# Side-chain swaps in a minibinder against a Bdellovibrionales phosphoribohydrolase

The starting design was a 64-residue minibinder with three helices, set against cytokinin riboside 5'-monophosphate phosphoribohydrolase from a Bdellovibrionales bacterium. All structures and binding outcomes described here were predicted by computation, and none was measured.

Target sequence: MVRSVVVFCSSSDKISPLYFSEMTLLAEELVKNNFKIIYGGARLGLMGRLADAALKLGGEVVGVIPEYLNKPGIVHESLSELIIVNDLLDRKKKMLSLADAVIAAPGGMGTIDEITEVISLKQLDEHKKPILFHNFVDYWRPLLEYFEELHARGMISQELSDLYTYHESAQAVAQELLATGRGLNEAPRV

Starting binder: QRPEGMTLEELKEYIREYLYDERGDENNPPYPPSVEEMLENMTLDEAEEAMAIIEAYMERRARR

The two are predicted to dock like this:
Amino acid sequence: MVRSVVVFCSSSDKISPLYFSEMTLLAEELVKNNFKIIYGGARLGLMGRLADAALKLGGEVVGVIPEYLNKPGIVHESLSELIIVNDLLDRKKKMLSLADAVIAAPGGMGTIDEITEVISLKQLDEHKKPILFHNFVDYWRPLLEYFEELHARGMISQELSDLYTYHESAQAVAQELLATGRGLNEAPRV
Amino acid sequence: QRPEGMTLEELKEYIREYLYDERGDENNPPYPPSVEEMLENMTLDEAEEAMAIIEAYMERRARR
Repeated sequence: MVRSVVVFCSSSDKISPLYFSEMTLLAEELVKNNFKIIYGGARLGLMGRLADAALKLGGEVVGVIPEYLNKPGIVHESLSELIIVNDLLDRKKKMLSLADAVIAAPGGMGTIDEITEVISLKQLDEHKKPILFHNFVDYWRPLLEYFEELHARGMISQELSDLYTYHESAQAVAQELLATGRGLNEAPRV
Repeated sequence: QRPEGMTLEELKEYIREYLYDERGDENNPPYPPSVEEMLENMTLDEAEEAMAIIEAYMERRARR
């Protein structure tokens, strides 16, 4: 069973309200289905919206933030747990280690860095965690099309559907997590 | 195709209908408070931007 999900997303406040509304819906779906949310620990942009919406509904939210960003105005101060790490590399490692599944919501270069590292590690069989793009209004289309191009040129040998999936709504993301979580939890516990 | 020069309230209704129809759930009450809060607070510029995003997406989807 998937019990925790890491969400990578934008810290920008200068984006359409559509993205903020959809992030609230994603947070609501994750909390409704009892997922613990792991994220970068900031209060800004979609990161802040994710945490605020989830906490308002009584969800468990764990932030992972590097020491130099652990400052008033940047760090979220009301999280269920805040884990402070040394730098951005440690942040990525820690976030992935805590998560049973990975969501890339709309975001910029930091989100791309985070999601492509997780995909690369999966290619190398370093983990088997589900990777989902929250492809709201086709946000991720240019990147996903580029991955198809890489696959067509033989630069990625695995079928892309073995590495990640993409979904257009918060509800579809949550449904995929639940379906995948049943597969992960089917073996008897010892 | 939407009419040119829509009022703010017309844009809000168009966006609302899109968001609820695209959820694929005809059993849609109650509407998510977050969507209604967004619509209530949208400026004209924000509504026009949101409509442009939605229309670009729908056009791409229709082309396949």

Binder Leu19 in helix 1, Met38 in helix 2, and Ala50, Ile53 and Ile54 in helix 3 surrounded target Leu18. Binder Met38 and Glu46 lay against target Pro17, while binder Ser34 and Pro32 met target Thr24 and Leu25, respectively. Farther along helix 3, binder Ile53, Tyr57 and Arg60 faced the target loop carrying Val137 and Asp138.

## Step 1: p.Pro30Phe

The swap p.Pro30Phe was predicted to be tolerated, with binding about unchanged. Neither proline nor phenylalanine held a steady target contact from this binder loop, so the aromatic ring apparently had little to offer. The starting design remained the running best.

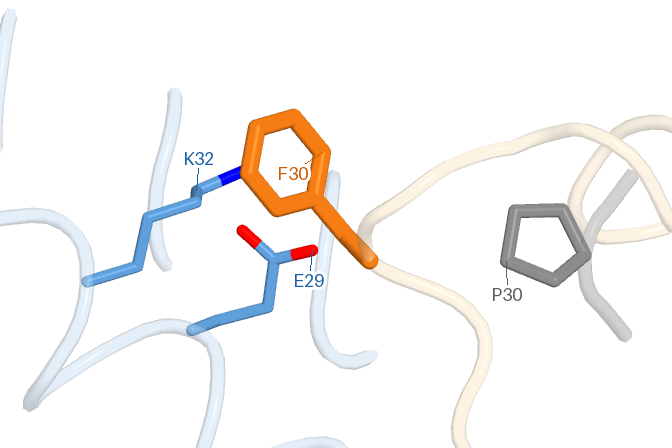
Binder p.Pro30Phe near target Glu29 and Lys32, with the old binder laid onto the new pose (old side chain gray, new orange, target residues blue). Throughout, dashed lines are the polar contacts of just the one model drawn; the text follows the consensus of the predictions, so the two can differ.

## Step 2: p.Tyr18Ile, p.Met38Leu and p.Glu46Val

Together, p.Tyr18Ile, p.Met38Leu and p.Glu46Val were predicted to impair binding. Binder Tyr18 had only grazed target Val137, but Met38 had covered target Pro17, Leu18 and Ser21, and Glu46 had rested on Pro17. The variant could not be placed reliably. Branched leucine may have fitted less well than flexible methionine, though any of the swaps could have contributed. All were dropped.

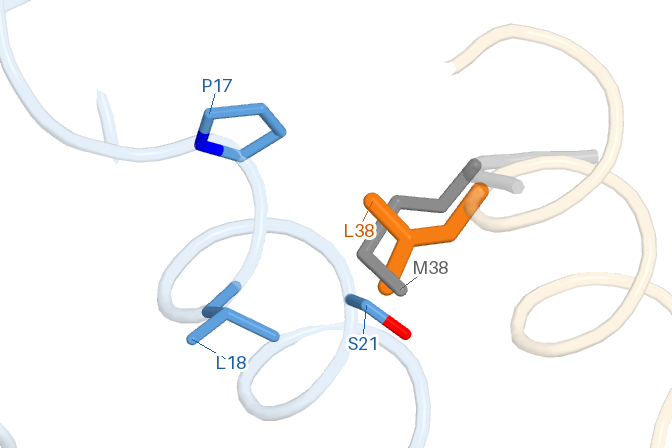
Binder p.Met38Leu beside target Pro17, Leu18 and Ser21.

## Step 3: p.Met38Phe, p.Glu46Arg and p.Ile54Tyr

With p.Met38Phe, p.Glu46Arg and p.Ile54Tyr, the modelled interaction got much weaker. All three binder positions had touched target Pro17 or Leu18, and each received a larger side chain. Crowding was a plausible cause, but there was no trustworthy pose in which to check it. The set was discarded.

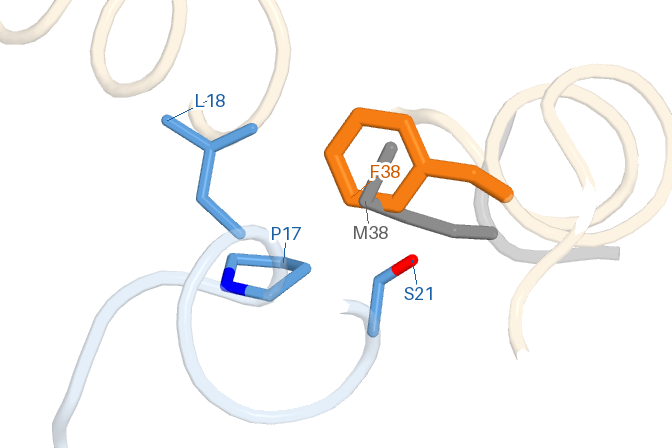
Binder p.Met38Phe with target Pro17, Leu18 and Ser21, the variant laid onto the earlier design's pose.

## Step 4: p.Ile15Gly, p.Pro32Val and p.Ile53Ser

The combination of p.Ile15Gly, p.Pro32Val and p.Ile53Ser was expected to reduce affinity sharply. Binder Ile53 had bridged target Leu18 and Val137, Pro32 had leaned on target Leu25, and Ile15 had brushed Leu18. The new binding position was uncertain. Serine offers little hydrophobic surface and glycine tends to destabilize helices, so both interface and fold may have suffered. The starting design was retained.

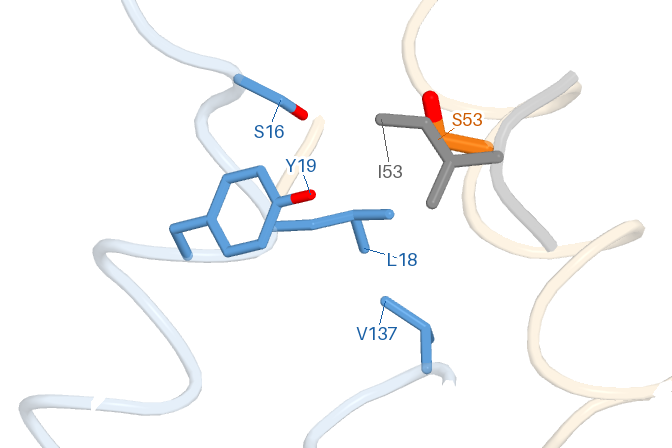
Binder p.Ile53Ser among target Ser16, Leu18, Tyr19 and Val137, the variant laid onto the earlier design's pose.

## Step 5: p.Tyr57Ala

On its own, p.Tyr57Ala was predicted to improve binding. The tyrosine in helix 3 had lain across target Val137 and Asp138, whereas alanine touched only Val137. Meanwhile, binder Leu19 reached target Phe136, and binder Arg60 gained a hydrogen bond to the backbone of target Asp138. Removing the ring probably let neighbouring side chains settle closer to this loop. The variant became the running best.

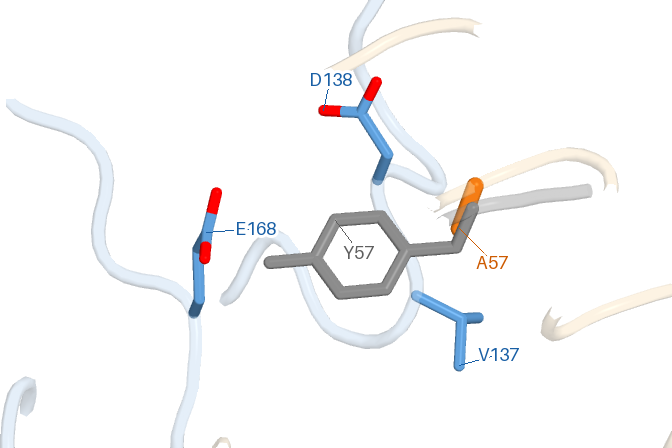
Binder p.Tyr57Ala facing target Val137, Asp138 and Glu168.

## Step 6: p.Glu26Gly, p.Pro30Phe and p.Arg61Lys

Introducing p.Glu26Gly, p.Pro30Phe and p.Arg61Lys left the modelled interaction about as strong as before. Binder loop positions 26 and 30 had no lasting target contact in either form. In helix 3, Lys61 preserved the arginine's salt bridge to target Glu168, suggesting that either positive side chain could serve. The running best did not change.

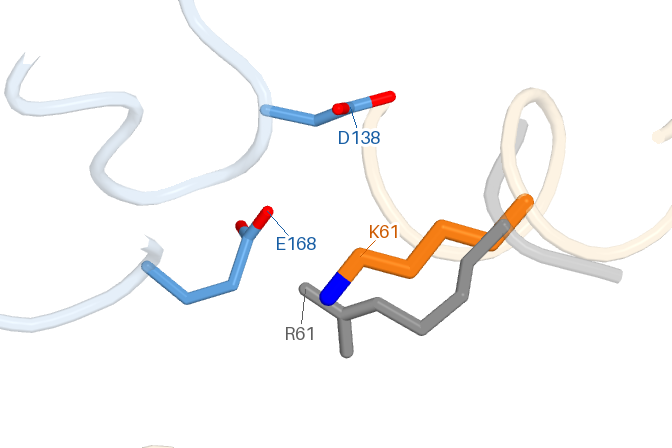
Binder p.Arg61Lys near target Asp138 and Glu168.

## Step 7: p.Glu22Gln, p.Glu46Leu and p.Arg60Met

Taken together, p.Glu22Gln, p.Glu46Leu and p.Arg60Met were predicted to be damaging. Binder Arg60 had formed a salt bridge with target Asp138 and hydrogen bonds to the Val137 and Asp138 backbone. Methionine could supply neither, and simply rested against target Arg141 and Pro142.

Binder Gln22 removed a like-charge pairing with target Glu168, and Leu46 still touched target Pro17. The loss of arginine's polar contacts therefore seemed the likeliest cause, although it was not isolated. None of these swaps was kept.

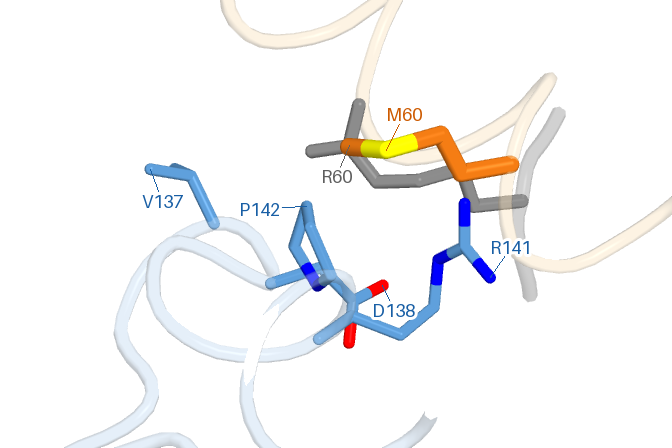
Binder p.Arg60Met with target Val137, Asp138, Arg141 and Pro142.

## Step 8: p.Tyr31Ala, p.Ser34Val and p.Glu48Gln

The variant carrying p.Tyr31Ala, p.Ser34Val and p.Glu48Gln was expected to be a stronger binder. Ser34 in binder helix 2 had met only target Thr24, while valine spread across Ser21, Thr24 and Leu25. Binder Met42 also came against target Pro17.

Valine's methyl groups plausibly suited this partly hydrophobic helix face. Binder positions 31 and 48 made no steady target contact before or after, but indirect effects could not be excluded. All three swaps entered the running best.

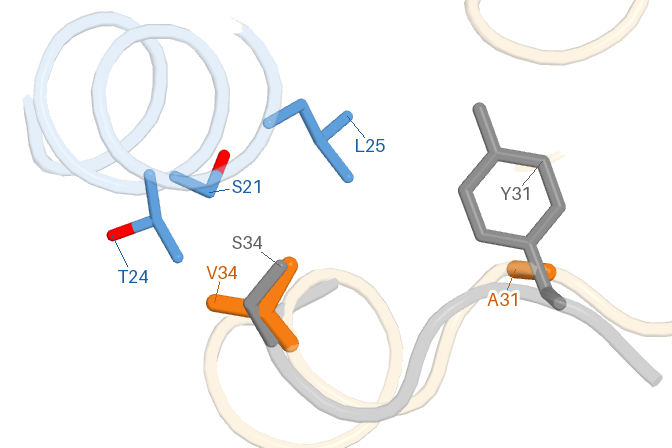
Binder p.Ser34Val and p.Tyr31Ala with target Ser21, Thr24 and Leu25.

## Step 9: p.Glu46Asp, p.Met58Gln and p.Arg61Lys

Adding p.Glu46Asp, p.Met58Gln and p.Arg61Lys was expected to enhance affinity. In the running best, binder Arg61 had only skimmed target Asp138 and Glu168. Lysine lay against the former and made a salt bridge with the latter. Binder Asp46 stayed on target Pro17, and position 58 remained without a stable contact. Elsewhere, binder Glu49 picked up target Ser16, while Met42 left Pro17.

The salt bridge may have helped, but the same lysine had brought no apparent gain in step 6, so context or the accompanying swaps probably mattered. This design became the running best.

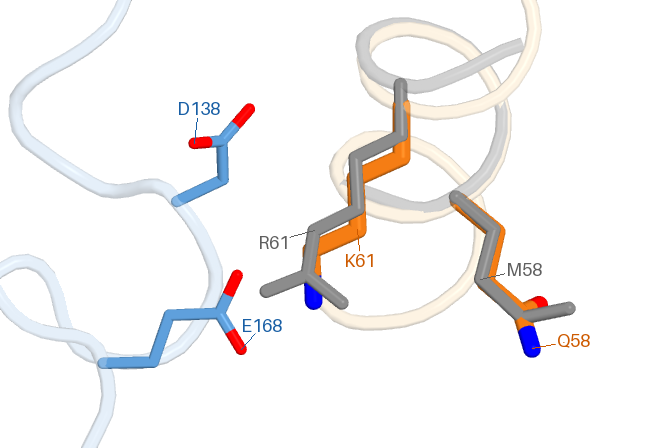
Binder p.Arg61Lys and p.Met58Gln with target Asp138 and Glu168.

## Step 10: p.Asp25Tyr, p.Pro30Phe and p.Asp46Glu

The modelled interaction got weaker with p.Asp25Tyr, p.Pro30Phe and p.Asp46Glu. Asp25, in a binder loop, had scarcely reached target Gln171. Tyrosine instead hydrogen-bonded to target Glu22 and touched target Leu25 and Ser169. Binder Phe30 met target Glu28 and Lys32, Glu46 stayed on target Pro17, and binder Arg23 gained a salt bridge to target Glu168.

However, binder Leu19 lost target Leu18, and the binder's own Glu22 lost its contact with target Phe136 and its hydrogen bond to the Val137 backbone. The peripheral gains seemed to cost helix 1 its seating. The swaps were set aside.

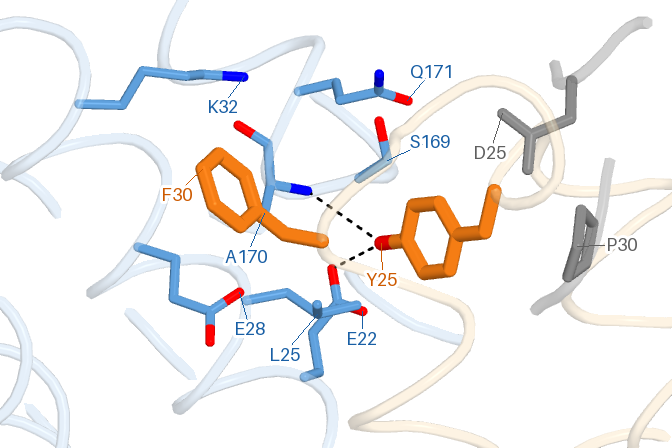
Binder p.Asp25Tyr and p.Pro30Phe with target Glu22, Leu25, Glu28, Lys32 and Ser169, the old binder laid onto the new pose.

## Step 11: p.Asp25Tyr, p.Asn28Asp and p.Pro30Phe

Combining p.Asp25Tyr, p.Asn28Asp and p.Pro30Phe was predicted to impair binding. Binder Tyr25 again bonded to target Glu22, and Phe30 touched target Lys32. Binder position 28, previously unengaged, formed a salt bridge with Lys32 but brought negative charge near target Glu29. Once more, binder Glu22 let go of target Phe136 and Val137, and this time Glu168 too, suggesting a similar unfavorable trade. The running best stood.

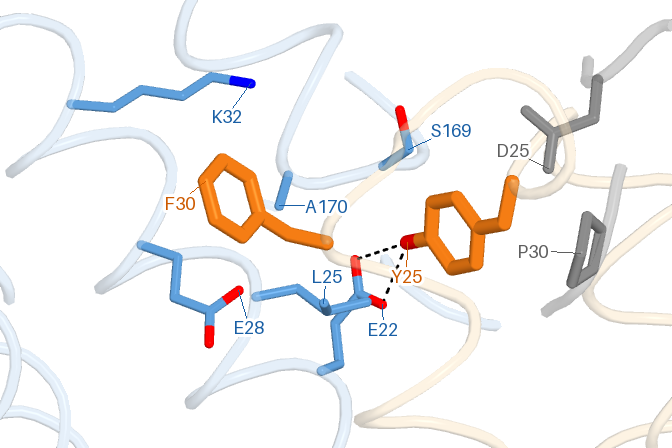
Binder p.Asp25Tyr and p.Pro30Phe with target Glu22, Leu25, Lys32 and Ser169, the old binder laid onto the new pose.

## Step 12: p.Asp25Tyr

By itself, p.Asp25Tyr was expected to reduce affinity. Tyrosine turned the aspartate's glancing contact with target Gln171 into a hydrogen bond, and binder Arg23 gained a salt bridge to target Glu22. These contacts did not explain the outcome. The swap was not kept, and it may also have contributed to the two preceding results, even though helix 1 kept its contacts here.

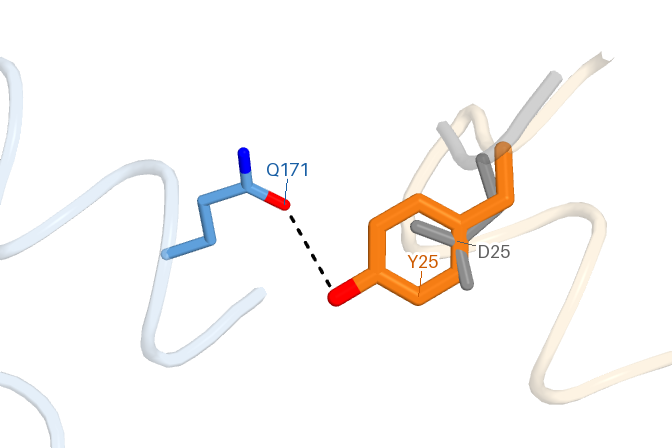
Binder p.Asp25Tyr beside target Gln171.

## Step 13: p.Glu22Gln, p.Arg60Lys and p.Arg64Tyr

A design with p.Glu22Gln, p.Arg60Lys and p.Arg64Tyr was expected to be a weaker binder. Binder Lys60 kept the positive charge but lost the backbone hydrogen bonds and the salt bridge to target Asp138, remaining beside the similarly charged target Arg141. Terminal Tyr64 also rested on Arg141, giving up its own bridge to Asp138. Binder Gln22 no longer engaged target Phe136 or Val137.

As in step 7, arginine's broad hydrogen-bonding head seemed hard to replace, though both steps also changed binder Glu22. The swaps were dropped.

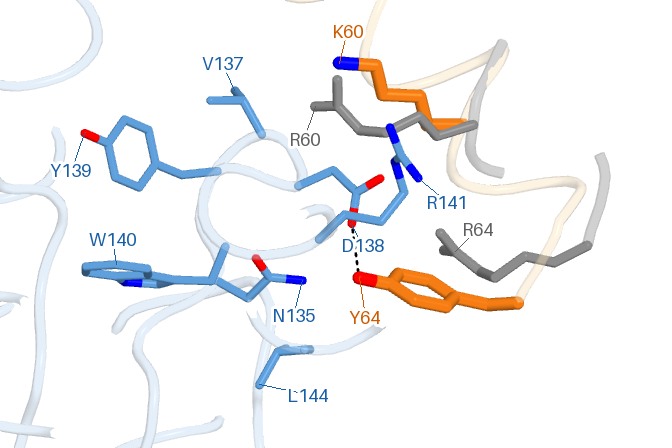
Binder p.Arg60Lys and p.Arg64Tyr around target Val137, Asp138 and Arg141.

## Step 14: p.Arg23Met, p.Asp46Val and p.Arg64Lys

Jointly, p.Arg23Met, p.Asp46Val and p.Arg64Lys were predicted to be severely damaging. Binder Lys64 lost the salt bridge to target Asp138 while staying near target Arg141, which may have left repulsion uncompensated. Binder position 23 remained marginal, and Val46 still met target Pro17, although valine is a modest helix former. Binder Glu22 also lost target Phe136, Val137 and Glu168. No single swap could be blamed, and none was carried forward.

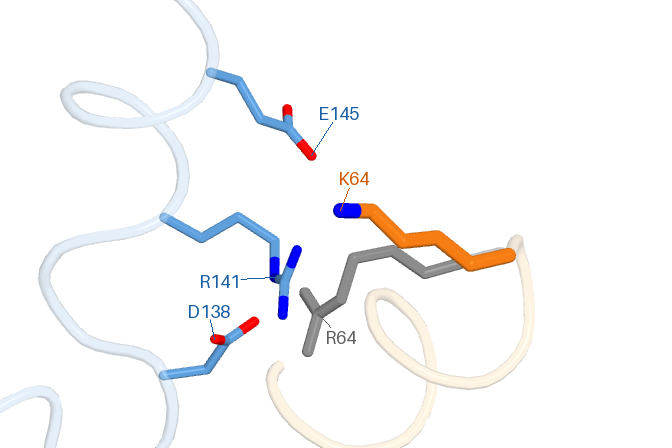
Binder p.Arg64Lys with target Asp138, Arg141 and Glu145.

## Step 15: p.Asp46Tyr, p.Glu49Tyr and p.Ala50Phe

After p.Asp46Tyr, p.Glu49Tyr and p.Ala50Phe, the modelled interaction became far weaker. The original helix 3 residues had sat against target Pro17, Ser16 and Leu18, respectively. Three aromatic rings probably overfilled this space, but the variant gave no dependable pose and was discarded.

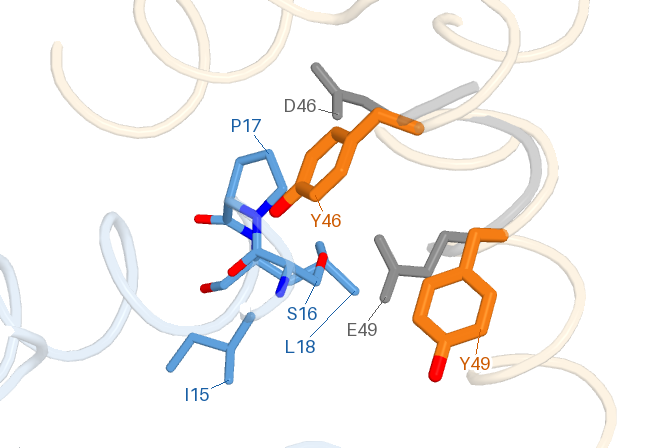
Binder p.Asp46Tyr and p.Glu49Tyr with target Ile15, Ser16, Pro17 and Leu18, the variant laid onto the earlier design's pose.

## The resulting design

The overall best came from step 9 and carried p.Tyr31Ala, p.Ser34Val, p.Glu46Asp, p.Glu48Gln, p.Tyr57Ala, p.Met58Gln and p.Arg61Lys. It was expected to be a much stronger binder than the start, and its interface was modelled with confidence.

Final binder: QRPEGMTLEELKEYIREYLYDERGDENNPPAPPVVEEMLENMTLDDAQEAMAIIEAAQERKARR

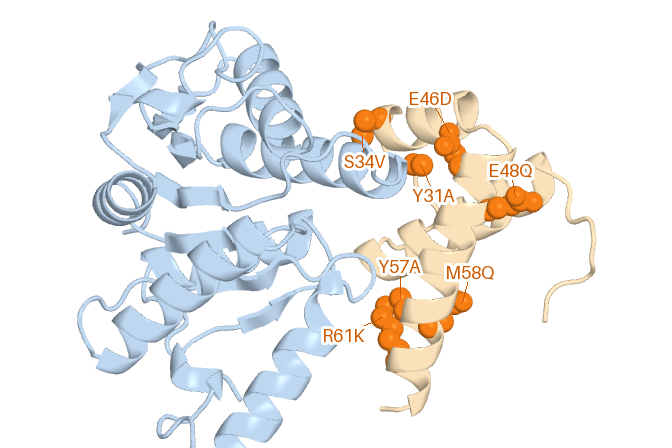
The whole final complex, with the target pale blue, the binder pale orange and side chains differing from the start as orange spheres.

## What this target wants from a binder

The predictions favored a close, mostly aliphatic fit around target Pro17 and Leu18, supplied by binder Leu19, Met38, Ala50, Ile53 and Ile54, with Asp46 and Glu49 at the rim. Compact nonpolar residues, binder Pro32 and Val34, suited the adjoining surface toward target Leu25. Combinations that crowded this region with aromatics or stripped its hydrophobic packing fared very poorly.

At the target loop around Val137 and Asp138, the predictions favored alanine over tyrosine at binder position 57, the only gain traced to a single swap. Evidence from grouped swaps supported arginine at binder positions 60 and 64 facing target Asp138, a positive residue at 61 facing target Glu168, and keeping binder Glu22 against target Phe136 and Val137. They argued against assuming that lysine could stand in for those arginines. Tyrosine at binder position 25 was consistently disfavored, and new peripheral contacts were no guarantee of stronger predicted binding.